Mutating an antibody Fv against a bacterial cupin domain-containing protein

The starting design is an antibody Fv with no clearly defined placement on its target, a bacterial cupin domain-containing protein. Every structure and binding effect described here is computed rather than measured.

Target sequence: MKIKRRSETPRATVPGSAGVTKQIIVGPDDGSDEIVLRYFSVSAGGSTPYHTHDFPHVVRIESGRGVAVNATQEEMPVAPGDYLYVAPDELHCFKNTGEDPFEFICIVPLRGELVGMPVALDDA

Starting design: VH: QVQLVESGAEVKKPGSSVKVSCKASGGNFRLDLISWVRQAPGQGPEWMGGIVSKLDMTKYAPKFQGRVTITADDFAGTVYMELSSLRSEDTAMYYCAKTNVFGNTELKLVWGKGTTVTVSS VL: QSVLTQPPSVSAAPGQKVTISCSGSSSNSAGYVFSWYQQLPGTAPKLLIYDNNKRESGIPDRFSGSKSGTSATLGITGLQTGDEADYYCGTSDGDGWGSVVFGGGTKLTVL

The predicted pose of the binder on its target:
């Protein structure tokens, strides 16, 4: 059993985004070879890319104010303590609608961390 | 502590194929990206492709797509690179290299010693 | 695809400072992570700098790295004759794979 502290985990900029950082909290370096837990922080005015990918996400909102955007571009408000499931190939993004960081955890299968960022909606 | 040892030097004729092996010792290489990188005389290195054997997933650089095949034998701790339809331009030093692709954004290649492939008529 | 441009050669006297530039195009090499490698004659490349500015274990602090936009710089102070080598920059293409685009290399001569 390992206890992981977010303050001790390196933070990286998400490629192709402005104002989005990622921390791999639990992954292969901890002995997890099936799932990866990531912590995302979206600065004010920022958003994740509006995209699809061929693996599921399990998401929990940790702090701040934001929306989840679905395939019909409907903006659904989310709040700290909310849980989301994003199915494989489901078009989505998360937007910060507040002035503080919008933060959430995201759990994916190992291969989801390998294949990187999905194709942006603009290409579809 | 991980060591990467490529197979011995090869001399090949144009049109043939070469298969080079890379034996990894130490560590848990199945979760690392094991890559092949070549370096022609007097030129910079050139990434050819790689494999993450735990996931049985490969990626090839576009220049080599269709001519290169990378495979792994997890029992033997060995990764193979086969390059087909050899030309004189394929004469180079070939390296295997490893990196941790699941870490928090560290671009570190640990290089093997390299092996020469010479293609001559 | 991305191209990383390095000067073909640089030179300086022992004890002096030199910098080696690595310029990327604006497309795929923008802004991610740079690494630097030293290649002594007849040997494999050796990692010097990773994650833009972090030194690999055992590398003296007279080697330094920095990044500005799509460009990176390797700095070497207190030059020694043993620093005479080829130097390569590398960058990730940002797709989560460890594929690396390399520069063409810079030959450092210590006079």
């Amino acid at each position: 059993m390992k206890i992981k502290r977010r303050s001790e985990t390196p933070r990286a900029t998400v490629p192709g985004s402005a104002g989005v950082t990622k921390q791999i909290i639990v992954g292969p370096d901890d002995g997890s070879d099936e799932i990866v837990l990531r912590y995302f922080s979206v600065s004010a005015g920022g958003s994740t890319p509006y995209h699809t990918h061929d693996f599921p996400h399990v998401v929990r909102i940790e702090s701040g104010r934001g929306v989840a955007v679905n395939a019909t571009q409907e903006e659904m408000p989310v709040a700290p303590g909310d849980y989301l499931y994003v199915a494989p190939d489901e078009l989505h993004c998360f937007k910060n609608t507040g002035e503080d960081p919008f933060e959430f955890i995201c759990i994916v299968p190992l291969r989801g961390e390998l294949v990187g960022m999905p194709v942006a909606l603009d290409d579809a | 502590q991980v060591q990467l040892v490529e197979s011995g030097a090869e001399v090949k004729k144009p049109g043939s194929s070469v298969k080079v092996s890379c034996k990894a010792s130490g560590g848990n290489f199945r979760l690392d990206l094991i890559s092949w990188v070549r370096q022609a005389p007097g030129q910079g290195p050139e990434w050819m492709g790689g494999i993450v054997s735990k996931l049985d997933m490969t990626k090839y650089a576009p220049k080599f797509q269709g001519r290169v095949t990378i495979t792994a034998d997890d029992f033997a701790g060995t990764v193979y690179m086969e390059l087909s339809s050899l030309r004189s331009e394929d004469t180079a030093m070939y390296y295997c290299a490893k990196t941790n692709v699941f870490g928090n954004t560290e671009l570190k290649l640990v290089w093997g010693k390299g092996t020469t492939v010479t293609v001559s008529s | 695809q991305s191209v990383l441009t390095q000067p073909p050669s640089v030179s300086a006297a022992p004890g002096q400072k030199v910098t080696i530039s690595c310029s990327g195009s604006s497309s795929n090499s923008a802004g991610y992570v740079f690494s630097w490698y030293q290649q002594l004659p007849g040997t494999a490349p050796k990692l010097l700098i990773y994650d833009n500015n972090k030194r690999e274990s055992g590398i003296p602090d007279r080697f330094s790295g920095s990044k500005s936009g799509t460009s990176a710089t390797l700095g070497i102070t207190g030059l020694q004759t043993g620093d005479e080598a080829d130097y390569y920059c590398g960058t990730s293409d940002g797709d989560g794979w460890g594929s690396v685009v390399f520069g063409g290399g810079t030959k450092l001569t210590v006079l």

Binder residues are marked VH or VL and numbered sequentially along each chain, not by an antibody scheme. Each variant is compared with its parent, the best design so far.

1. Is mutating VH glycine 103 to serine worth it? Prediction: probably, yes; a gain in binding is expected. The Fv now takes a defined position, with this CDR-H3 serine just brushing target Ile24 and Asp29. Such light contact explains little, but serine is less flexible than glycine and may steady the loop. This variant becomes the parent.

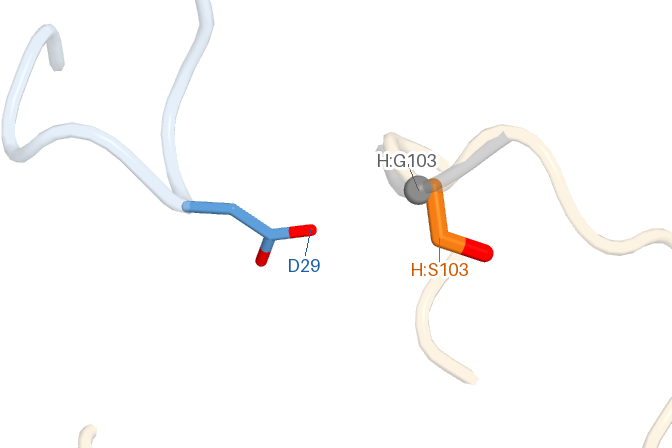
VH glycine 103 to serine beside target Asp29, with the old residue gray, the new side chain orange and the target blue. These views use one predicted model apiece and draw its polar contacts as dashes; the text follows the consensus of the predictions, so the two can differ.

2. What is the net effect of VH asparagine 100 to tryptophan with VL glycine 94 to tyrosine? Prediction: essentially no change in binding. VH position 100 gives up its hydrogen bond to target Asp29, while the CDR-L3 tyrosine settles against target Pro15 and Met117, and the Fv shifts. The new nonpolar contact may offset the lost bond. The parent stays.

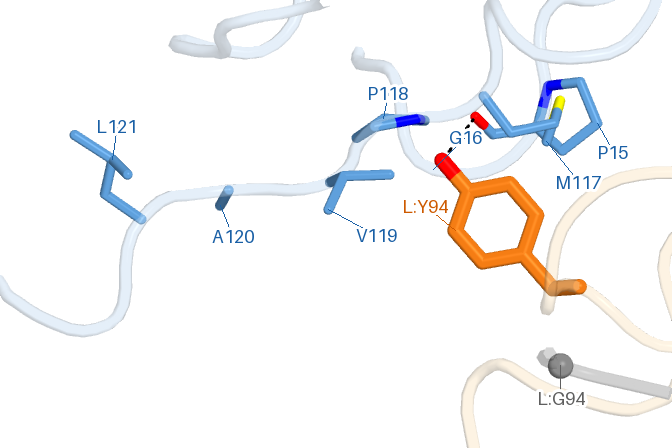
VL glycine 94 to tyrosine, with target residues including Pro15 and Met117.

3. With VH asparagine 104 to tryptophan, does the Fv bind the target more or less tightly than the parent does? Prediction: much less tightly. In the parent, this CDR-H3 asparagine rests against target Pro10 and Ile24 and hydrogen-bonds to the Ile24 backbone. With tryptophan, the Fv cannot be placed reliably. The large ring probably neither fits the space nor reproduces that bond. The parent is kept.

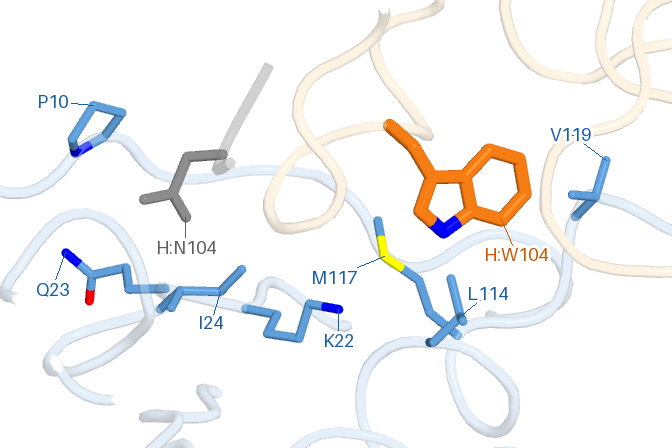
VH asparagine 104 to tryptophan, laid onto the parent's pose near target Pro10, Gln23 and Ile24.

4. How does VH phenylalanine 102 to methionine with VL glycine 96 to histidine compare with the parent in affinity? Prediction: it falls short. VH Phe102 in CDR-H3 nestles among target Pro28, Leu110, Glu113 and Leu114, whereas VL Gly96 has no lasting contact. The variant's placement is uncertain. Flexible methionine may fill this largely nonpolar patch less well than a ring, though the histidine could also disturb CDR-L3. Neither is kept.

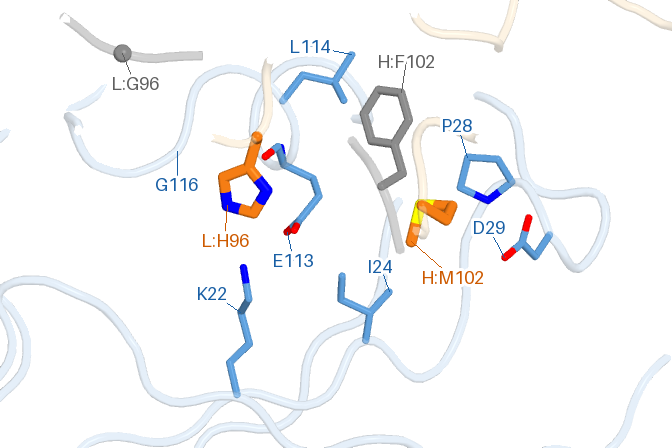
VH phenylalanine 102 to methionine and VL glycine 96 to histidine, with target Pro28, Glu113 and Leu114.

5. Is VH serine 103 to tyrosine a gain, a loss or a wash? Prediction: a large loss in binding. Serine only grazes target Ile24 and Asp29, and tyrosine leaves the Fv without a settled position. Taken with the glycine result, this suggests a site that needs some backbone restraint but has little room for bulk. Serine stays.

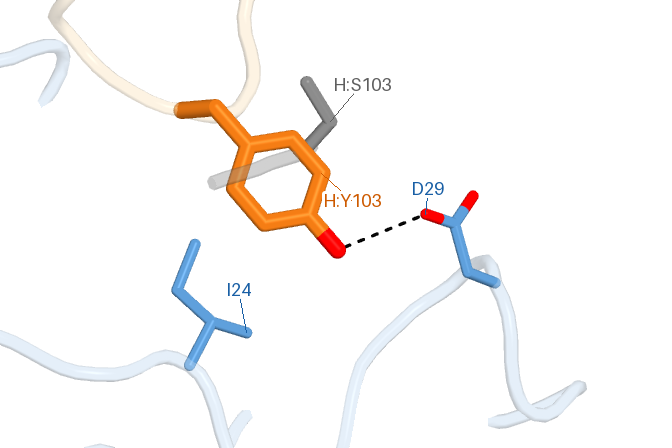
VH serine 103 to tyrosine, beside target Ile24 and Asp29.

6. Does VH glutamate 106 to methionine with VL alanine 30 to aspartate cost anything in binding? Prediction: no, it gains. VH Glu106 lightly touches target Ala12 and Thr13, but its replacement has no consistent partner. VL position 30, in CDR-L1, has none before or after. The contacts do not explain the improvement. Both mutations are carried forward.

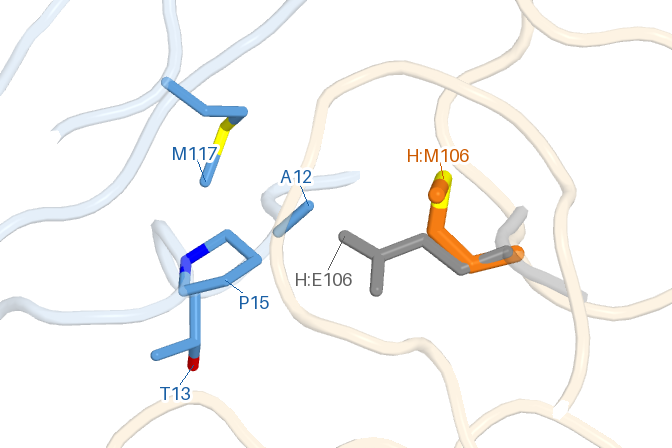
VH glutamate 106 to methionine, with target Ala12, Thr13, Pro15 and Met117.

7. Is VH serine 103 to tyrosine worthwhile alongside VL aspartate 95 to glycine? Prediction: probably not; binding is expected to fall sharply. The serine again skims target Ile24 and Asp29, VL Asp95 has no stable contact, and the variant lacks a dependable placement. The tyrosine's earlier result on its own makes it the likelier cause, although glycine might also loosen CDR-L3. Both are dropped.

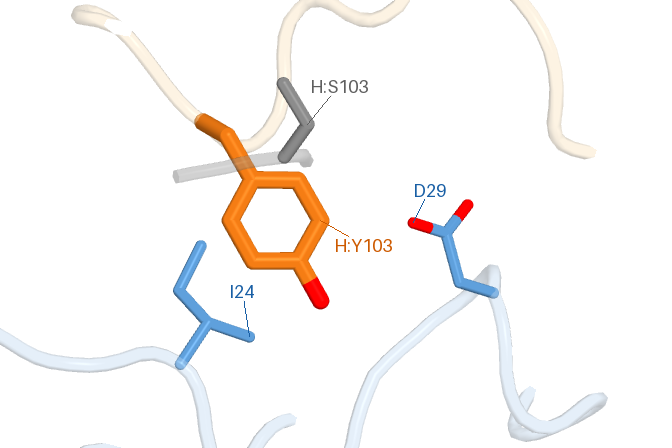
VH serine 103 to tyrosine in the paired variant, near target Ile24 and Asp29.

8. What is the net effect of VH leucine 109 to methionine with VL tryptophan 97 to methionine? Prediction: a large gain in binding. VH position 109 has no persistent contact either way. Like the tryptophan, VL Met97 in CDR-L3 lies against target Leu114 and hydrogen-bonds to its backbone, but it does so through its own backbone. The Fv shifts: VH Asn104 reaches target Gln23, VH Met106 meets target Pro15, and VL Ser27 hydrogen-bonds to target Asp123. The slimmer VL side chain may allow closer seating, but the credit cannot be divided. This is the new parent.

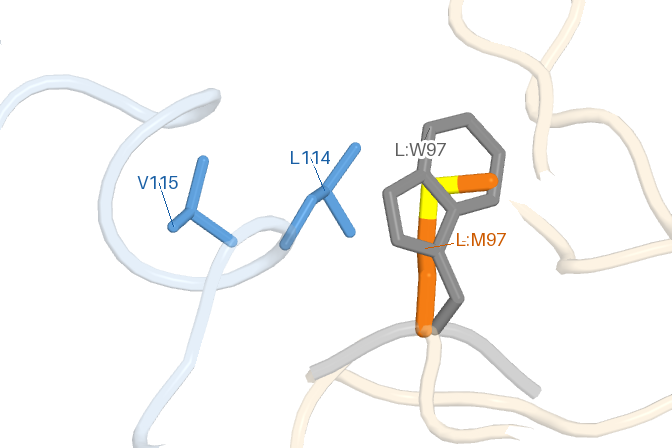
VL tryptophan 97 to methionine, beside target Leu114 and Val115.

9. Does a variant with VH asparagine 104 to alanine and VL aspartate 51 to glutamate bind better or worse? Prediction: far worse. Alanine still touches target Ile24 but loses the backbone bond and the contacts with target Pro10 and Gln23. VL Asp51 in CDR-L2 hydrogen-bonds to both backbone and side chain of target Thr13, while the longer glutamate merely brushes target Arg11 and Ala12. VL Asn28 and Val33 also lose target Ala120 and Thr13, respectively. Precise polar geometry probably matters at one or both sites. The parent stands.

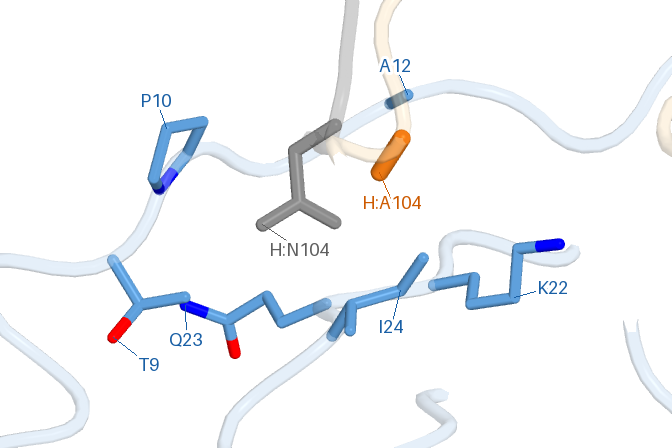
VH asparagine 104 to alanine, with target residues including Pro10, Gln23 and Ile24.

10. How does affinity compare after VL aspartate 30 to asparagine and VL glycine 31 to valine? Prediction: it falls below the parent's. VL Asp30 by now touches target Ala18 and shares a backbone hydrogen bond with target Gly16; asparagine does neither. The glycine's faint contacts with target Pro15, Gly16, Val119 and Leu121 give way to one with Ala120. Hydrogen bonds to the backbones of target Thr13 and Ala120 also disappear. Branched valine may keep CDR-L1 from approaching closely. Neither mutation is retained.

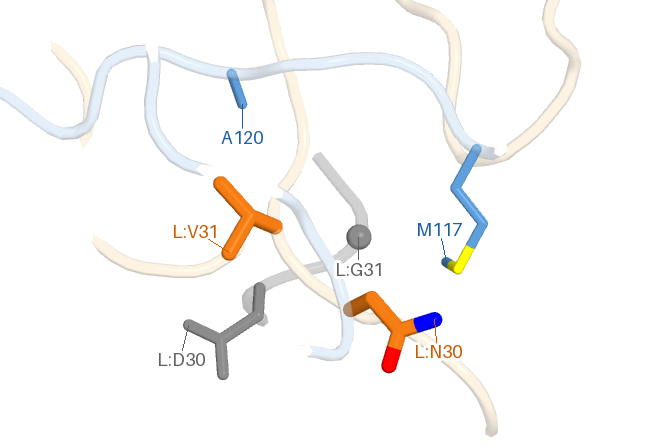
VL aspartate 30 to asparagine and glycine 31 to valine, with the parent laid onto the new pose near target Met117 and Ala120.

11. VH leucine 55 to aspartate with VL lysine 54 to arginine: gain, loss or wash? Prediction: a gain in binding. The CDR-H2 leucine leans on target Leu110, Arg111 and Leu114, contacts that aspartate gives up. The CDR-L2 lysine hydrogen-bonds to the backbone of target Arg11, whereas arginine only grazes target Pro10 and Arg11. Any benefit seems indirect: VH Lys54 now meets target Leu110, VL Ser25 meets target Asp122, and VL Ser2 forms a backbone bond with target Ala124, although VL Ser27 releases target Asp123. Both mutations join the parent.

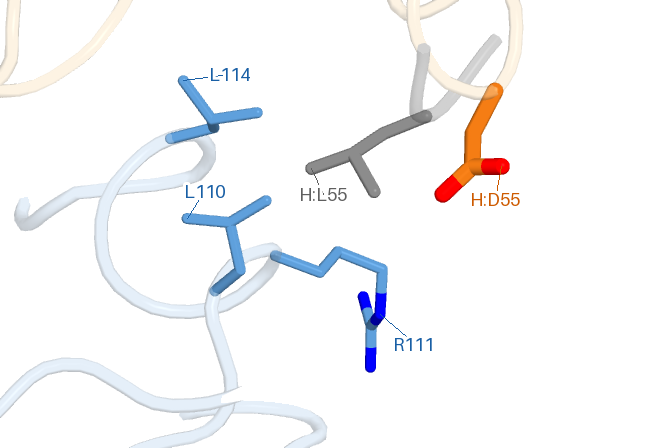
VH leucine 55 to aspartate, with target Leu110, Arg111 and Leu114.

12. Is there a cost to VH phenylalanine 102 to tyrosine with VL asparagine 52 to threonine? Prediction: yes, a great deal of binding is lost. Tyrosine keeps target Pro28, Leu110 and Leu114 but loses Val36 and Glu113, and threonine drops a faint contact with target Thr13. As the Fv shifts, VH Leu31 trades target Pro28 for Asp33, VL Tyr32 takes over target Pro15 from VH Met106, and VH Asn104 leaves target Gln23. The added hydroxyl may suit the nonpolar patch poorly. The parent is unchanged.

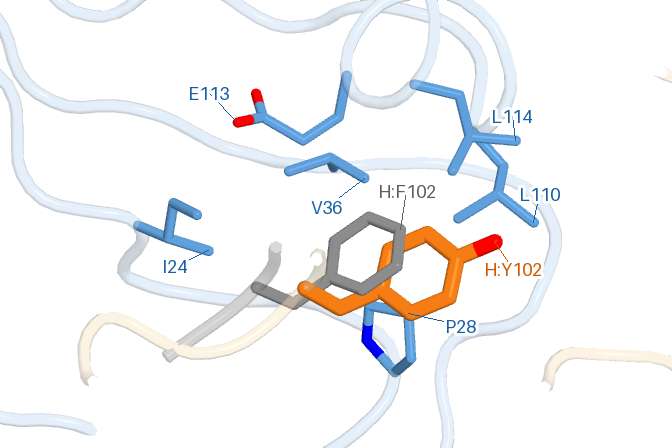
VH phenylalanine 102 to tyrosine, among target Pro28, Val36, Leu110, Glu113 and Leu114.

13. Are VL asparagine 52 to serine and VL arginine 54 to tyrosine worth making? Prediction: probably not; binding is expected to fall. The asparagine lightly touches target Thr13, and the arginine target Pro10 and Arg11. Neither replacement keeps a regular contact. These glancing CDR-L2 contacts may help, but they are a thin explanation. Both mutations are set aside.

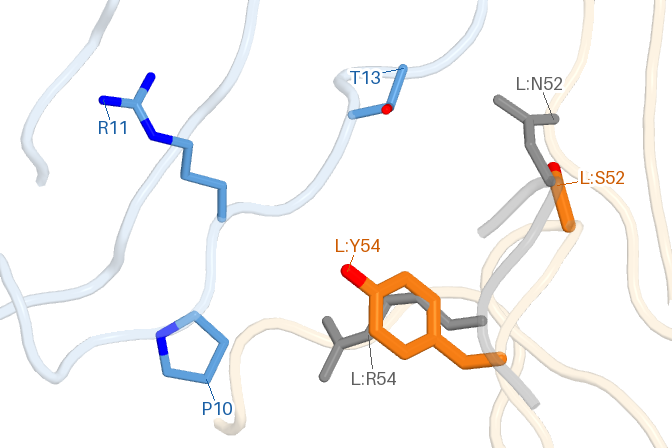
VL arginine 54 to tyrosine and asparagine 52 to serine, near target Pro10, Arg11 and Thr13.

14. What is the net result of VH asparagine 100 to tyrosine with VL asparagine 28 to isoleucine? Prediction: a large loss in binding. VH Asn100 only just reaches target Asp29, as VL Asn28 does target Ala120 and Leu121, yet the variant has no well-defined position. Either asparagine may help shape its loop, though the earlier tolerance of a variant with tryptophan at VH position 100 points tentatively to the VL mutation. The parent remains.

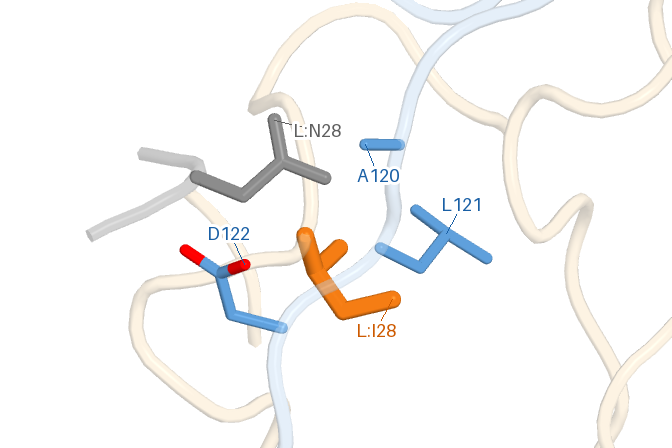
VL asparagine 28 to isoleucine, laid onto the parent's pose beside target Ala120, Leu121 and Asp122.

15. Does the variant with VH methionine 57 to phenylalanine bind more strongly or more weakly than the parent? Prediction: much more weakly. The CDR-H2 methionine lies along target Arg111 and Leu114, while phenylalanine meets Leu114 and Val115. Across the interface, VL Ser2, Val3 and Ser25 lose their respective contacts with target Ala124, Leu121 and Asp122. The rigid ring may fit less readily and disturb the hold on the target's tail. Methionine stays.

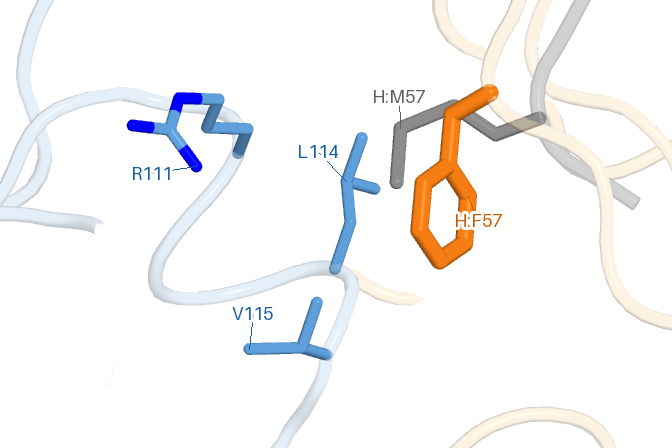
VH methionine 57 to phenylalanine, with target Arg111, Leu114 and Val115.

16. How does VL tyrosine 32 to asparagine with VL methionine 97 to histidine compare in affinity? Prediction: it falls far short of the parent. Asparagine loses the tyrosine's contact with target Leu121. Histidine gives up both the packing and the backbone bond at target Leu114, only brushing Met117. The Fv moves, and VL Ser2, Val3 and Ser25 again lose their tail contacts. Polar replacements probably suit these target leucines poorly. Neither is adopted.

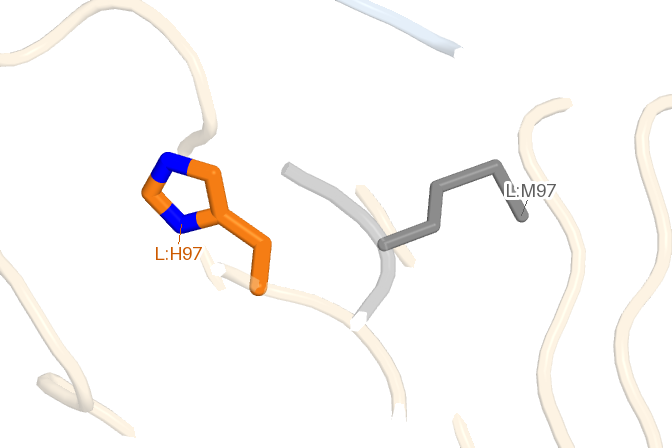
VL methionine 97 to histidine, with the parent laid onto the new pose and no target residue close enough to draw.

17. VL glycine 31 to glutamate with VL glycine 94 to arginine: gain, loss or wash? Prediction: a large loss in binding. VL Gly31 shares a backbone hydrogen bond with target Gly16, and VL Gly94 skims target Pro15, Met117, Pro118 and Val119. The variant cannot be positioned with any certainty. Long, charged side chains may obstruct this close approach, though bulk at VL position 94 is tolerated in the earlier tyrosine variant. The parent is kept.

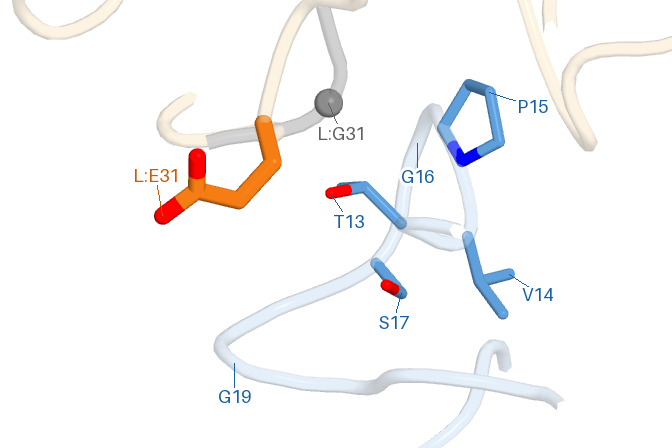
VL glycine 31 to glutamate, with target residues including Pro15, Gly16 and Ser17.

The best design overall is variant 11, predicted to bind far better than the start and with a confidently modelled interface. It carries VH Asp55, Ser103, Met106 and Met109, and VL Asp30, Arg54 and Met97.

Final design: VH: QVQLVESGAEVKKPGSSVKVSCKASGGNFRLDLISWVRQAPGQGPEWMGGIVSKDDMTKYAPKFQGRVTITADDFAGTVYMELSSLRSEDTAMYYCAKTNVFSNTMLKMVWGKGTTVTVSS VL: QSVLTQPPSVSAAPGQKVTISCSGSSSNSDGYVFSWYQQLPGTAPKLLIYDNNRRESGIPDRFSGSKSGTSATLGITGLQTGDEADYYCGTSDGDGMGSVVFGGGTKLTVL

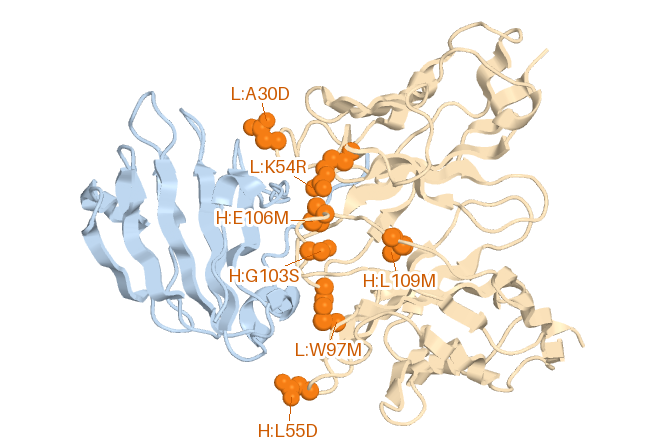
The whole final complex, with the target pale blue, the binder pale orange and side chains that differ from the start as orange spheres.

What does this target want from a binder? The predictions favor nonpolar side chains around target Pro28, Leu110 and Leu114: phenylalanine at VH 102 and flexible methionines at VH 57 and VL 97, supported by VH Leu31, Val52 and Val101. They also favor short polar side chains where hydrogen bonds form, notably VH Asn104 at the target Ile24 backbone and VL Asp51 at target Thr13.

In the model, VH Met106 and VL Val33 cover target Pro15, VL Gly31 bonds to target Gly16, and VL Asp95 forms a salt bridge with target Lys22. The target's tail is held by hydrogen bonds from VL Ser2, Ser25, Ser27 and Asp93, with VL Val3 and Tyr32 against target Leu121.

The predictions prefer a small serine at VH 103 and argue most directly against aromatic bulk at VH 57, 103 and 104. Less certainly, because those mutations come in pairs, they disfavor a hydroxyl on VH Phe102, a longer acid at VL 51, larger residues at VL 31, and more polar ones at VL 32 and 97.